Q: The target is a GTP cyclohydrolase from Streptococcaceae, possibly just one domain: MAFEQTNGRYASFGVVTSLPGEVIDSFWYVIDHYLKGVIPLKSVIRFSIKNRRGKITLVFSQEGYKNVLAVDLSSRFDPFYPSTILVMDKQGKETITLPDEVTLL

The starting binder is a nanobody, numbered sequentially along its chain: QVQLVESGGGLVQAGGSLRLSCAASGFTFSDSVMRWYRQAPGKEREWVAAIIISNGRTYYADSVKGRFTISRDNAKNTVYLQMNSLKPEDTAVYYCNVAVKEDNNLAPSYWGQGTQVTVSA

Folding the sequences together gives this model.
């Protein structure tokens, strides 16, 4: 299972330029407090950034897992934010990135 | 060697203003996102503001929007945080942070030592 032992956390340049730090920090919070130890996580996991009453809702999914998990954040939604974020674990190197940046990493 | 040096903290009465500075060196300033975070006693560190150095786009936490302004001076490799209408809940150590683009498209971040801001009632 992935995300079991964290040896470093990184963000792609596309993520740091398209999302405020509060939102970026929220992805790690959701992984640590809602996903680890609850769902057997794969090495690539996906989040959709959704608008729910003007606030962000993060919707988790991964290949081969039928159920989704949604977490409401206090951060305001912005339609210019990316709609999809990937988080990848490579032997403890955990990277938040945009889908179109995966081949650059 | 990435270095960030904050200055401008101090004691101020509620409703007052302060301007924080963060002098940066050791990286290509234009390839970075500069940020301010803060940490109050007994609380988790929270993000406050960011500026994308290449284009000047800014972002703010809702708790400071309209009161705080982040800006840059590219000639001095320096960012500022102008803090107006300060409240006691703004009391914290304020940290400068930079995310620097690397060739592999990762943007690791680096932290300054912090500067104390205390807002008295």
């Amino acid at each position: 299972m992935a995300f079991e032992q964290t040896n470093g956390r990184y963000a792609s340049f596309g993520v740091v330029t398209s999302l405020p730090g509060e939102v970026i920090d929220s992805f790690w919070y959701v992984i640590d407090h809602y996903l680890k130890g609850v769902i057997p996580l794969k090495s690539v996991i996906r989040f959709s950034i959704k608008n729910r009453r003007g606030k962000i809702t993060l919707v988790f999914s991964q290949e081969g897992y039928k159920n989704v998990l949604a977490v409401d954040l206090s951060s305001r939604f912005d339609p210019f934010y990316p709609s999809t974020i990937l988080v990848m674990d490579k032997q403890g190197k955990e990277t938040i990135t945009l889908p179109d940046e995966v081949t650059l990493l | 060697q990435v270095q960030l040096v904050e200055s401008g903290g101090g004691l101020v009465q509620a409703g007052g203003s302060l301007r924080l500075s963060c002098a940066a060196s050791g990286f290509t300033f234009s390839d970075s996102v500069m940020r301010w975070y803060r940490q109050a006693p007994g609380k988790e560190r929270e993000w406050v503001a960011a500026i994308i150095i290449s284009n000047g786009r800014t972002y703010y936490a809702d708790s400071v929007k309209g009161r705080f302004t982040i800006s840059r001076d590219n000639a001095k490799n320096t960012v500022y945080l102008q803090m107006n209408s300060l409240k006691p809940e703004d009391t914290a150590v304020y940290y400068c942070n930079v995310a620097v683009k690397e060739d592999n498209n990762l943007a690791p971040s680096y932290w300054g030592q912090g500067t104390q801001v205390t807002v008295s009632a």

How does it sit?

A: Every structure and binding effect here is computed, not measured. In CDR3, the binder's Asn105 and Ala107 form backbone hydrogen bonds with target Phe13 and Ala11. Binder Val33, Ile52 and Ala99 cover target Val16 and Thr17, while Tyr59 rests on target Pro20. From the framework, Trp47 lies against target Pro20, Gly21 and Glu22, and Asp62 makes a salt bridge with target Arg76.

Q: Take binder swaps Val33Trp and Ala107Phe. Val33 touches target Val16 and Thr17; Ala107 touches Phe13 and Val16 besides bonding to Ala11. Before I order this variant, does it hurt predicted binding?

A: Yes, badly. No reliable pose emerges. Both small residues lie against the target, so there may be no room for aromatic rings.

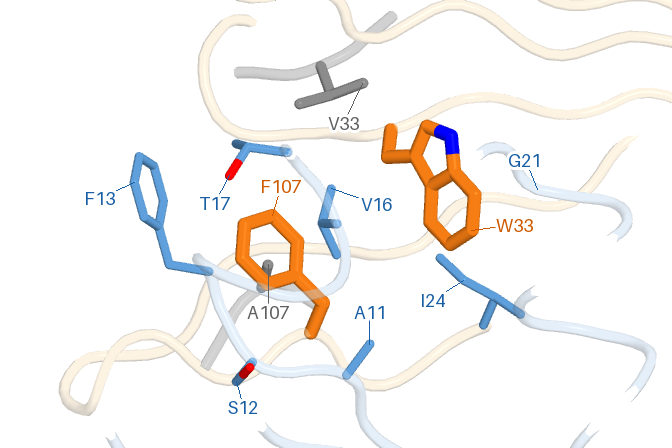
Ala107Phe and Val33Trp near target Phe13, Val16 and Thr17, with old side chains gray, new ones orange and target residues blue. Dashes in these pictures mark polar contacts in a single prediction; the discussion ignores those that don't recur across predictions.

Q: Tyr59Ser changes the residue on target Pro20, and Ala107Ile the one on Phe13 and Val16. Would they improve on the starting design?

A: No, they are a large predicted setback, with no convincing placement. Serine gives up the ring against Pro20, and isoleucine may crowd the backbone pairing.

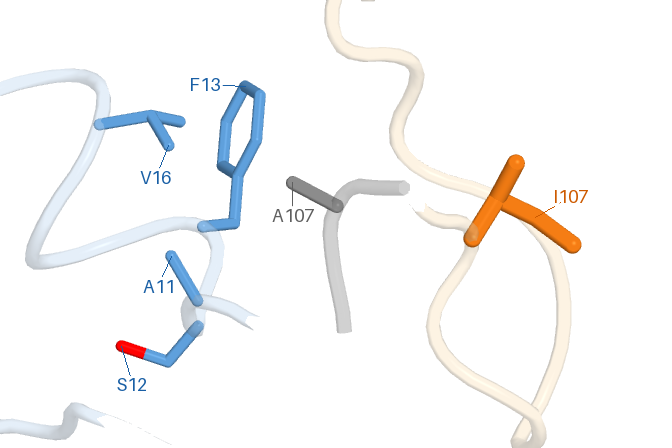
Ala107Ile overlaid on the earlier pose, near target Ala11, Phe13 and Val16.

Q: Ile52 contacts target Thr17, and Tyr59 contacts Pro20. Predict how Ile52Val with Tyr59Phe shifts affinity.

A: Upward; affinity likely rises, and this becomes the running best. Val52 keeps Thr17, while Phe59 spreads across target Thr17, Ser18, Leu19 and Pro20. Losing the hydroxyl may let the ring settle closer, though the smaller valine could also contribute.

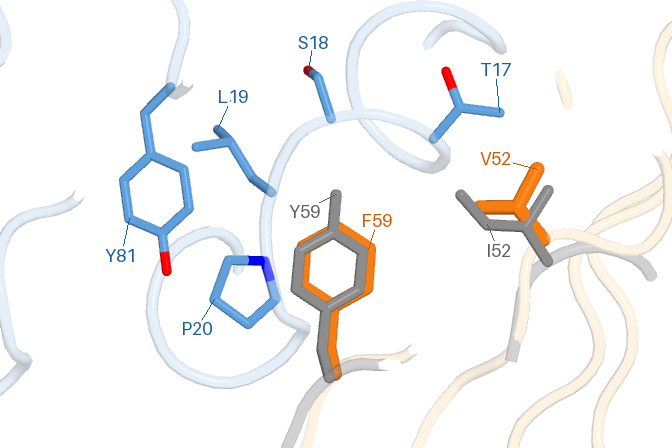
Tyr59Phe and Ile52Val beside target Thr17, Ser18, Leu19 and Pro20.

Q: Building on that, Lys101 and Ala107 both lean on target Phe13. Does the Lys101Arg, Ala107Ile variant lose predicted affinity?

A: Yes, a great deal, and its pose is uncertain. Arginine preserves the charge, so branched isoleucine is the likelier culprit, although neither swap is isolated.

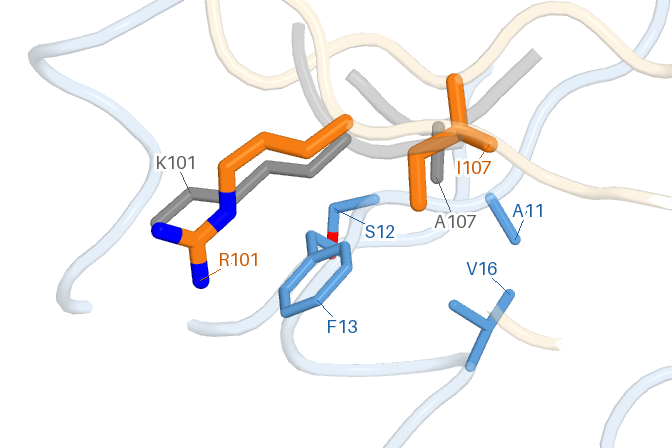
Ala107Ile and Lys101Arg around target Phe13, with Ala11 and Val16.

Q: Val52 meets target Thr17, and Asn104 only grazes target Leu104 and Leu105. Which way does predicted affinity move with Val52Lys and Asn104Tyr?

A: Sharply downward, without a dependable pose. Lysine may push a charge into a close-packed spot, and tyrosine's separate effect is unknown.

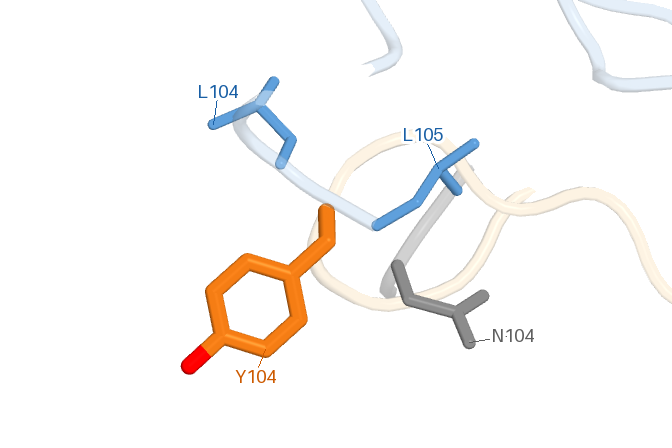
Asn104Tyr beside target Leu104 and Leu105.

Q: Binder Ser32 brushes target Phe13, and binder Leu106 sits against target Tyr10 and Leu105. Do Ser32Tyr and Leu106Glu hurt binding in the model?

A: Yes, severely, and no clear complex forms. Glutamate would be costly to shield from water between those hydrophobic neighbors, and tyrosine may crowd Phe13.

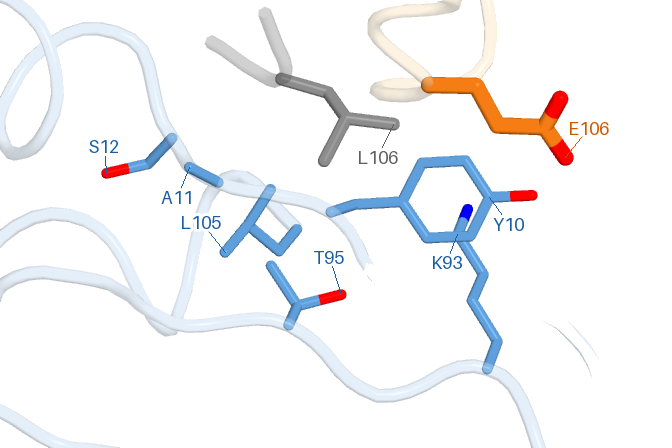
Leu106Glu overlaid on the earlier pose, near target Tyr10 and Leu105.

Q: Arg57 skims target Thr17, Ser18, Asp78, Phe80 and Tyr81, while Lys101 rests on Phe13. Would Arg57Asn with Lys101Met improve on the running best?

A: No, it is a major predicted setback, and the binder finds no settled position. Both swaps remove positive charge, which might matter near an acid like Asp78, but the contacts offer no firm explanation.

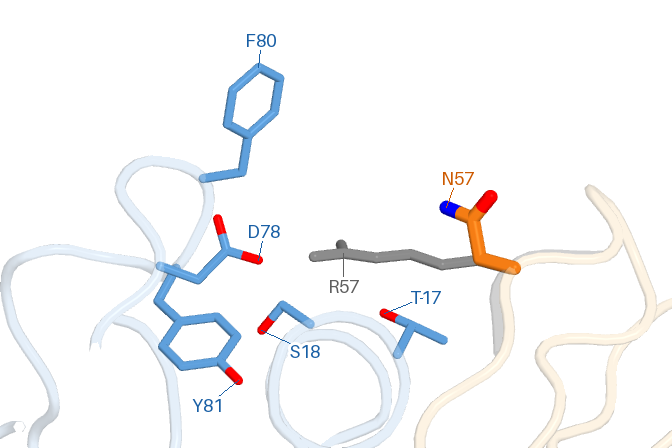
Arg57Asn overlaid on the earlier pose, near target Asp78, Phe80 and Tyr81.

Q: Predict the effect of Val52Thr, at the contact with target Thr17, plus Ala107Ile, at the contact with Ala11 and Phe13.

A: Affinity likely drops steeply, and the pose is unreliable. Threonine keeps valine's shape while adding polarity. Ala107Ile has now fared badly with different partners, which points toward crowding there.

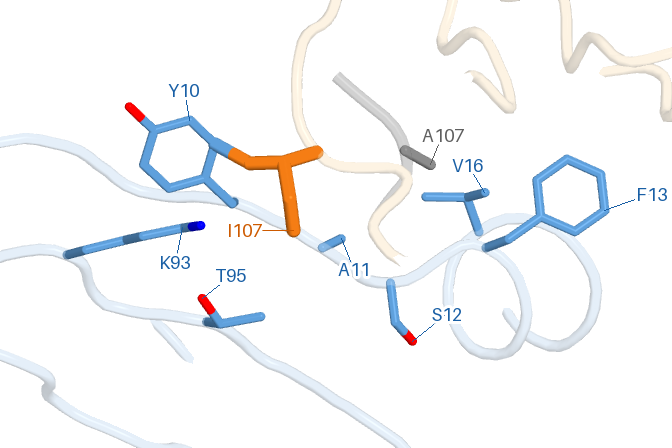
Ala107Ile near target Ala11, Phe13 and Val16.

Q: Ser32 touches target Phe13 lightly, Lys101 more fully. Does the Ser32Arg, Lys101Tyr variant lose modelled affinity?

A: Yes, heavily, with no credible docking. Bulkier groups at both positions may overfill the space around Phe13, and moving the positive charge evidently offers no rescue.

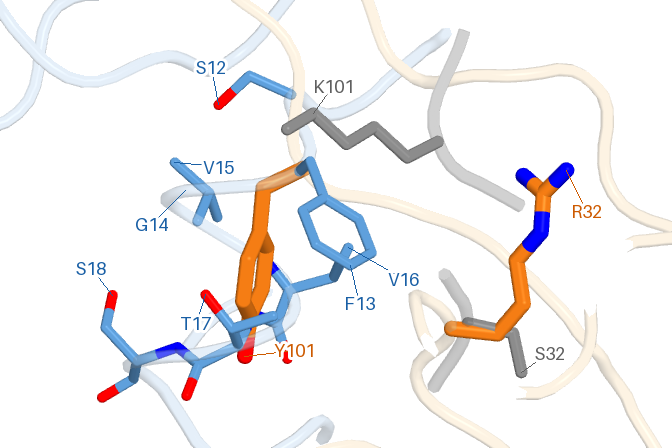
Lys101Tyr and Ser32Arg overlaid on the earlier pose, near target Phe13 and Val16.

Q: Binder Asn105 bonds to the backbone of target Phe13, hydrogen-bonds to Glu101 and touches Leu104. Pro108 has no lasting target contact. Which way does predicted affinity move with Asn105Gly and Pro108Glu?

A: Upward, making this the running best. Gly105 keeps only the backbone bond, and Glu108 makes no stable contact. Elsewhere, binder Ala61 now meets target Glu22 and Asp62 gains a backbone hydrogen bond to it, while Ala99 loosens from Val16. Adding glycine and removing proline both free the backbone, which may let the nanobody seat better; either could be responsible.

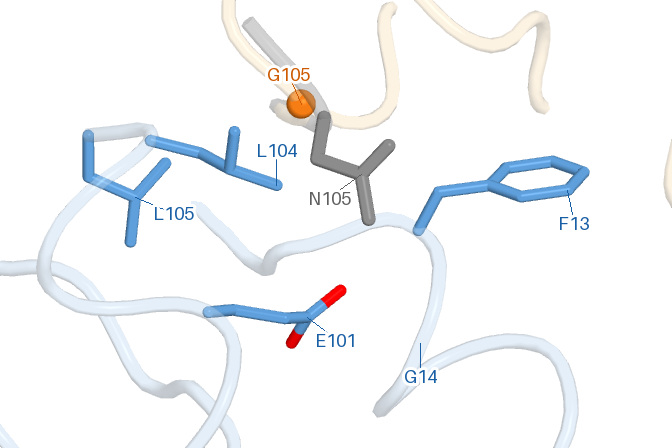
Asn105Gly near target Phe13, Glu101 and Leu104.

Q: From there, Gly105 bonds to target Phe13, and Ala107 bonds to Ala11 while touching Phe13 and Val16. Before I order Gly105Asp with Ala107Thr, is binding expected to suffer?

A: Yes, greatly. Asp105 keeps the backbone bond but sits near target Glu101, where like charges probably repel. Thr107 still touches Phe13 and hydrogen-bonds to Ala11's backbone, but the backbone-to-backbone pairing and the Val16 contact are gone. Binder Val33 also loses contact with Phe13, suggesting that even modest branching displaces things.

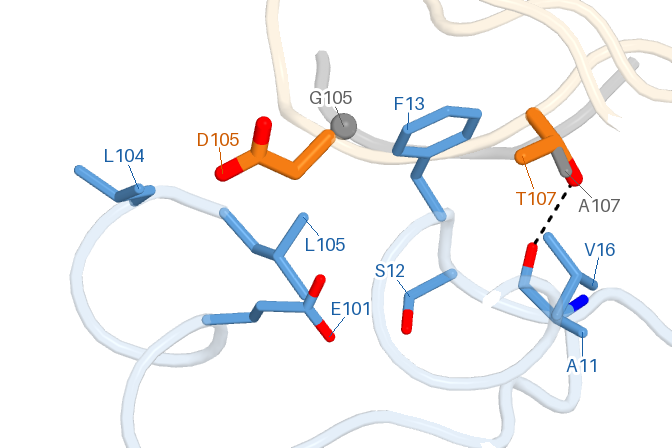
Ala107Thr and Gly105Asp near target Ala11, Phe13, Val16 and Glu101.

Q: Phe59 covers target Thr17 through Pro20, and Ala107 pairs with Ala11. Would Phe59Asp with Ala107Pro beat the running best?

A: No, the prediction is far worse, with no trustworthy pose. Aspartate puts charge where a ring lay, and proline lacks the backbone NH that the pairing may need.

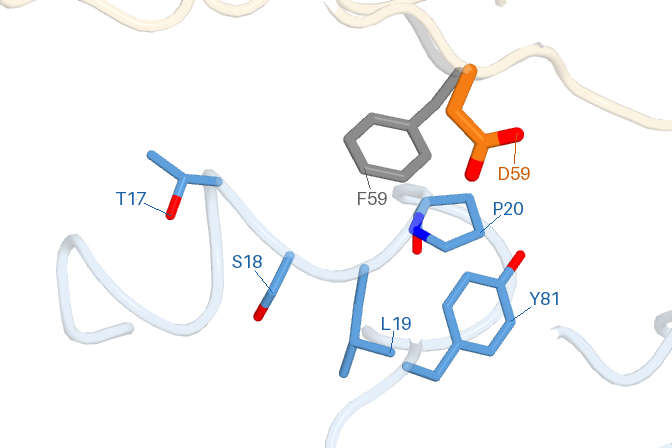
Phe59Asp overlaid on the earlier pose, near target Thr17, Ser18, Leu19 and Pro20.

Q: Ala99 now just grazes target Phe13 and Val16, and Gly105 bonds to Phe13. Predict the shift with Ala99Tyr and Gly105Asn.

A: Downward; affinity likely falls a long way. Tyr99 reaches Val16, and Asn105 keeps the backbone bond and recovers target Glu101 and Leu104, yet binder Ala61 and Asp62 lose their hold on Glu22. The added bulk may tilt the nanobody, so local gains come at a cost elsewhere.

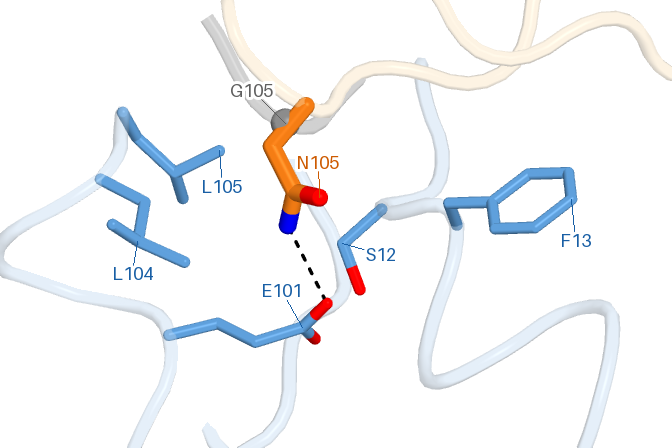
Gly105Asn near target Phe13, Glu101 and Leu104.

Q: Phe59Leu alters the cover over target Thr17 through Pro20, and Gly105Pro the residue bonded to Phe13. Does this variant lose predicted affinity?

A: Yes, a lot, and its placement is unresolved. Leucine is hydrophobic but lacks a flat face, while proline stiffens the loop and could disrupt the backbone bond.

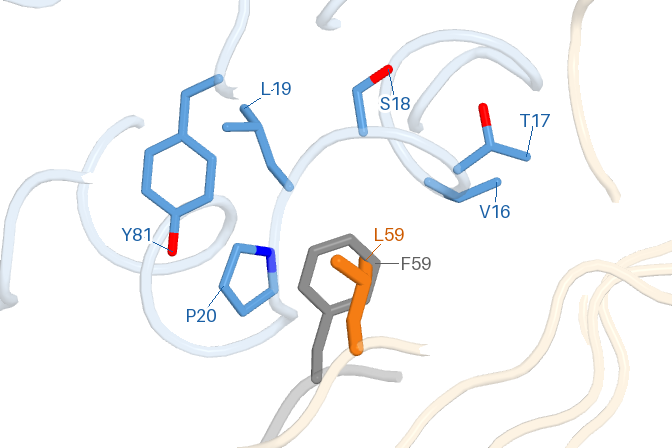
Phe59Leu beside target Thr17, Ser18, Leu19 and Pro20.

Q: Val33 touches target Phe13, Val16 and Thr17, and Ala107 shares Phe13 and Val16. Where does expected affinity go with Val33Trp and Ala107Val?

A: Far downward, with no well-defined complex. Valine is a smaller step than phenylalanine at 107, but it or the tryptophan probably still overfills this patch.

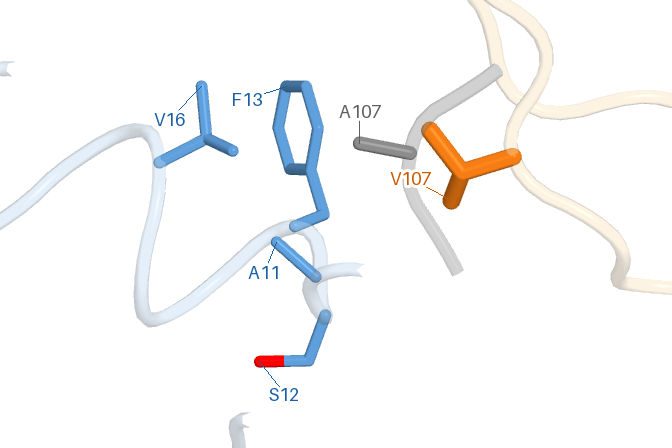
Ala107Val overlaid on the earlier pose, near target Ala11, Phe13 and Val16.

Q: Val33Pro changes that contact with target Phe13, Val16 and Thr17, and Leu106Tyr the one with target Tyr10 and Leu105. Do they hurt predicted binding?

A: Yes, markedly; the model cannot place the binder with confidence. Proline may distort the backbone at 33, and tyrosine may fit less well than leucine.

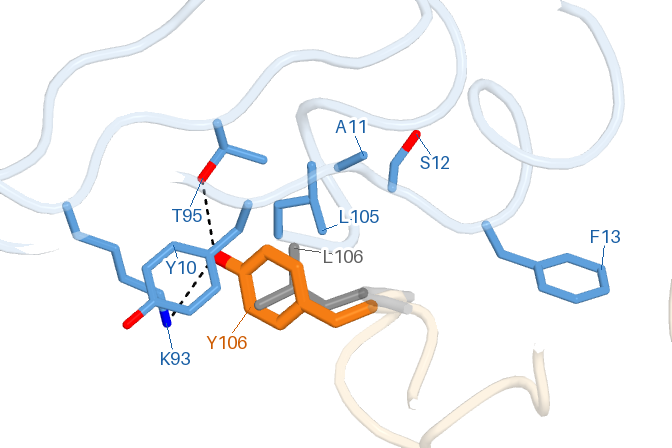
Leu106Tyr near target Tyr10 and Leu105.

Q: Arg57 lightly touches target Thr17, Ser18 and the Asp78 loop, while Ala107 lies against Ala11, Phe13 and Val16. Would Arg57Ile with Ala107Tyr improve on the running best?

A: No, it is a large computed setback, lacking a reliable pose. Tyrosine fits the pattern of apparent crowding at 107, though losing arginine may contribute.

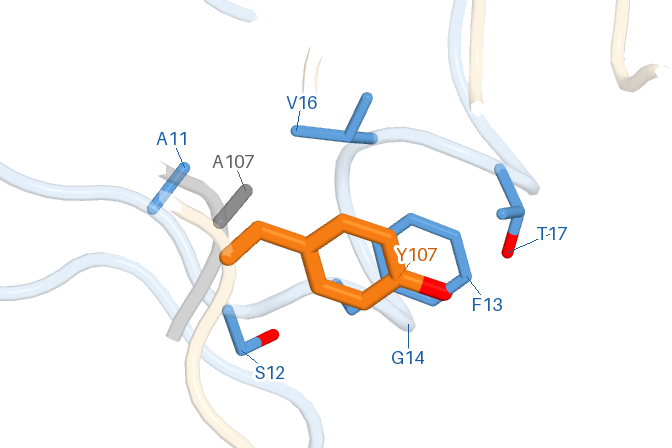
Ala107Tyr overlaid on the earlier pose, near target Ala11, Phe13 and Val16.

Q: Predict what Arg57Ile, at that same light contact, does together with Phe59Asn, over target Thr17 through Pro20.

A: Affinity likely drops substantially. Ile57 makes no lasting contact, Asn59 keeps only Pro20, and binder Ala61 and Asp62 let go of target Glu22. A small polar side chain probably cannot replace the ring's broad coverage, although the swap at 57 may share the blame.

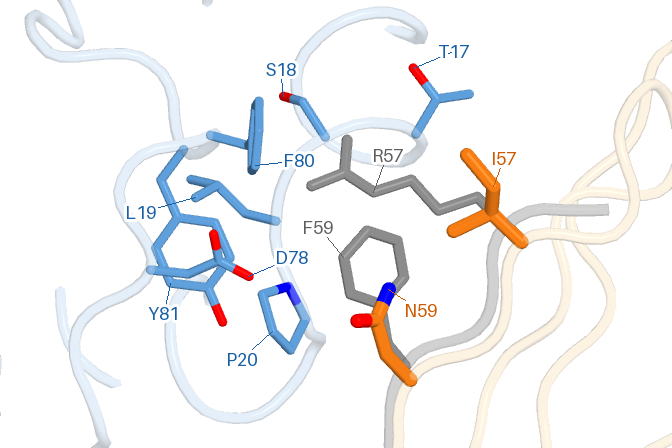
Phe59Asn and Arg57Ile near target Thr17, Pro20, Asp78 and Tyr81.

Q: Which design comes out best overall?

A: The one carrying Ile52Val, Tyr59Phe, Asn105Gly and Pro108Glu, predicted to bind far better than the start, with a confidently modelled interface: QVQLVESGGGLVQAGGSLRLSCAASGFTFSDSVMRWYRQAPGKEREWVAAIVISNGRTFYADSVKGRFTISRDNAKNTVYLQMNSLKPEDTAVYYCNVAVKEDNGLAESYWGQGTQVTVSA

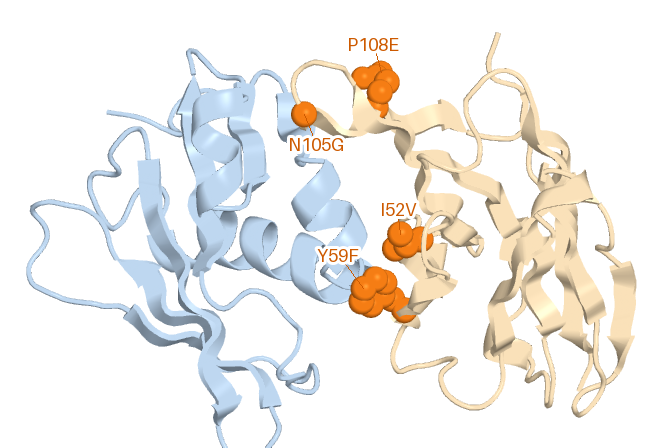
The whole final complex, target pale blue and binder pale orange, with side chains that differ from the start as orange spheres.

Q: What does this target want from a binder?

A: The predictions favor close backbone pairing and compact side chains. Binder Gly105 and Ala107 bond to target Phe13 and Ala11, with Leu106 between them supplying a hydrophobic contact to target Tyr10 and Leu105. Valines at 33 and 52 suit the helical surface at Thr17, and Lys101 lies against Phe13. Aromatic rings are favored farther along, with Phe59 over target Thr17 through Pro20 and Trp47 over Pro20 through Glu22, where Ala61 and Asp62 also make contact.

The predictions argue against anything larger than alanine at 107, bulk at 32, 33 or 99, proline at 33, 105 or 107, charge at 52 or 106, an acid near target Glu101, and removing the ring at 59 or the arginine at 57. Because swaps always come in pairs, each of these is an inference. Even the best design leaves like charges close together, binder Asp62 by target Glu22 and binder Lys65 by target Arg76, and whether relieving them would help is untested.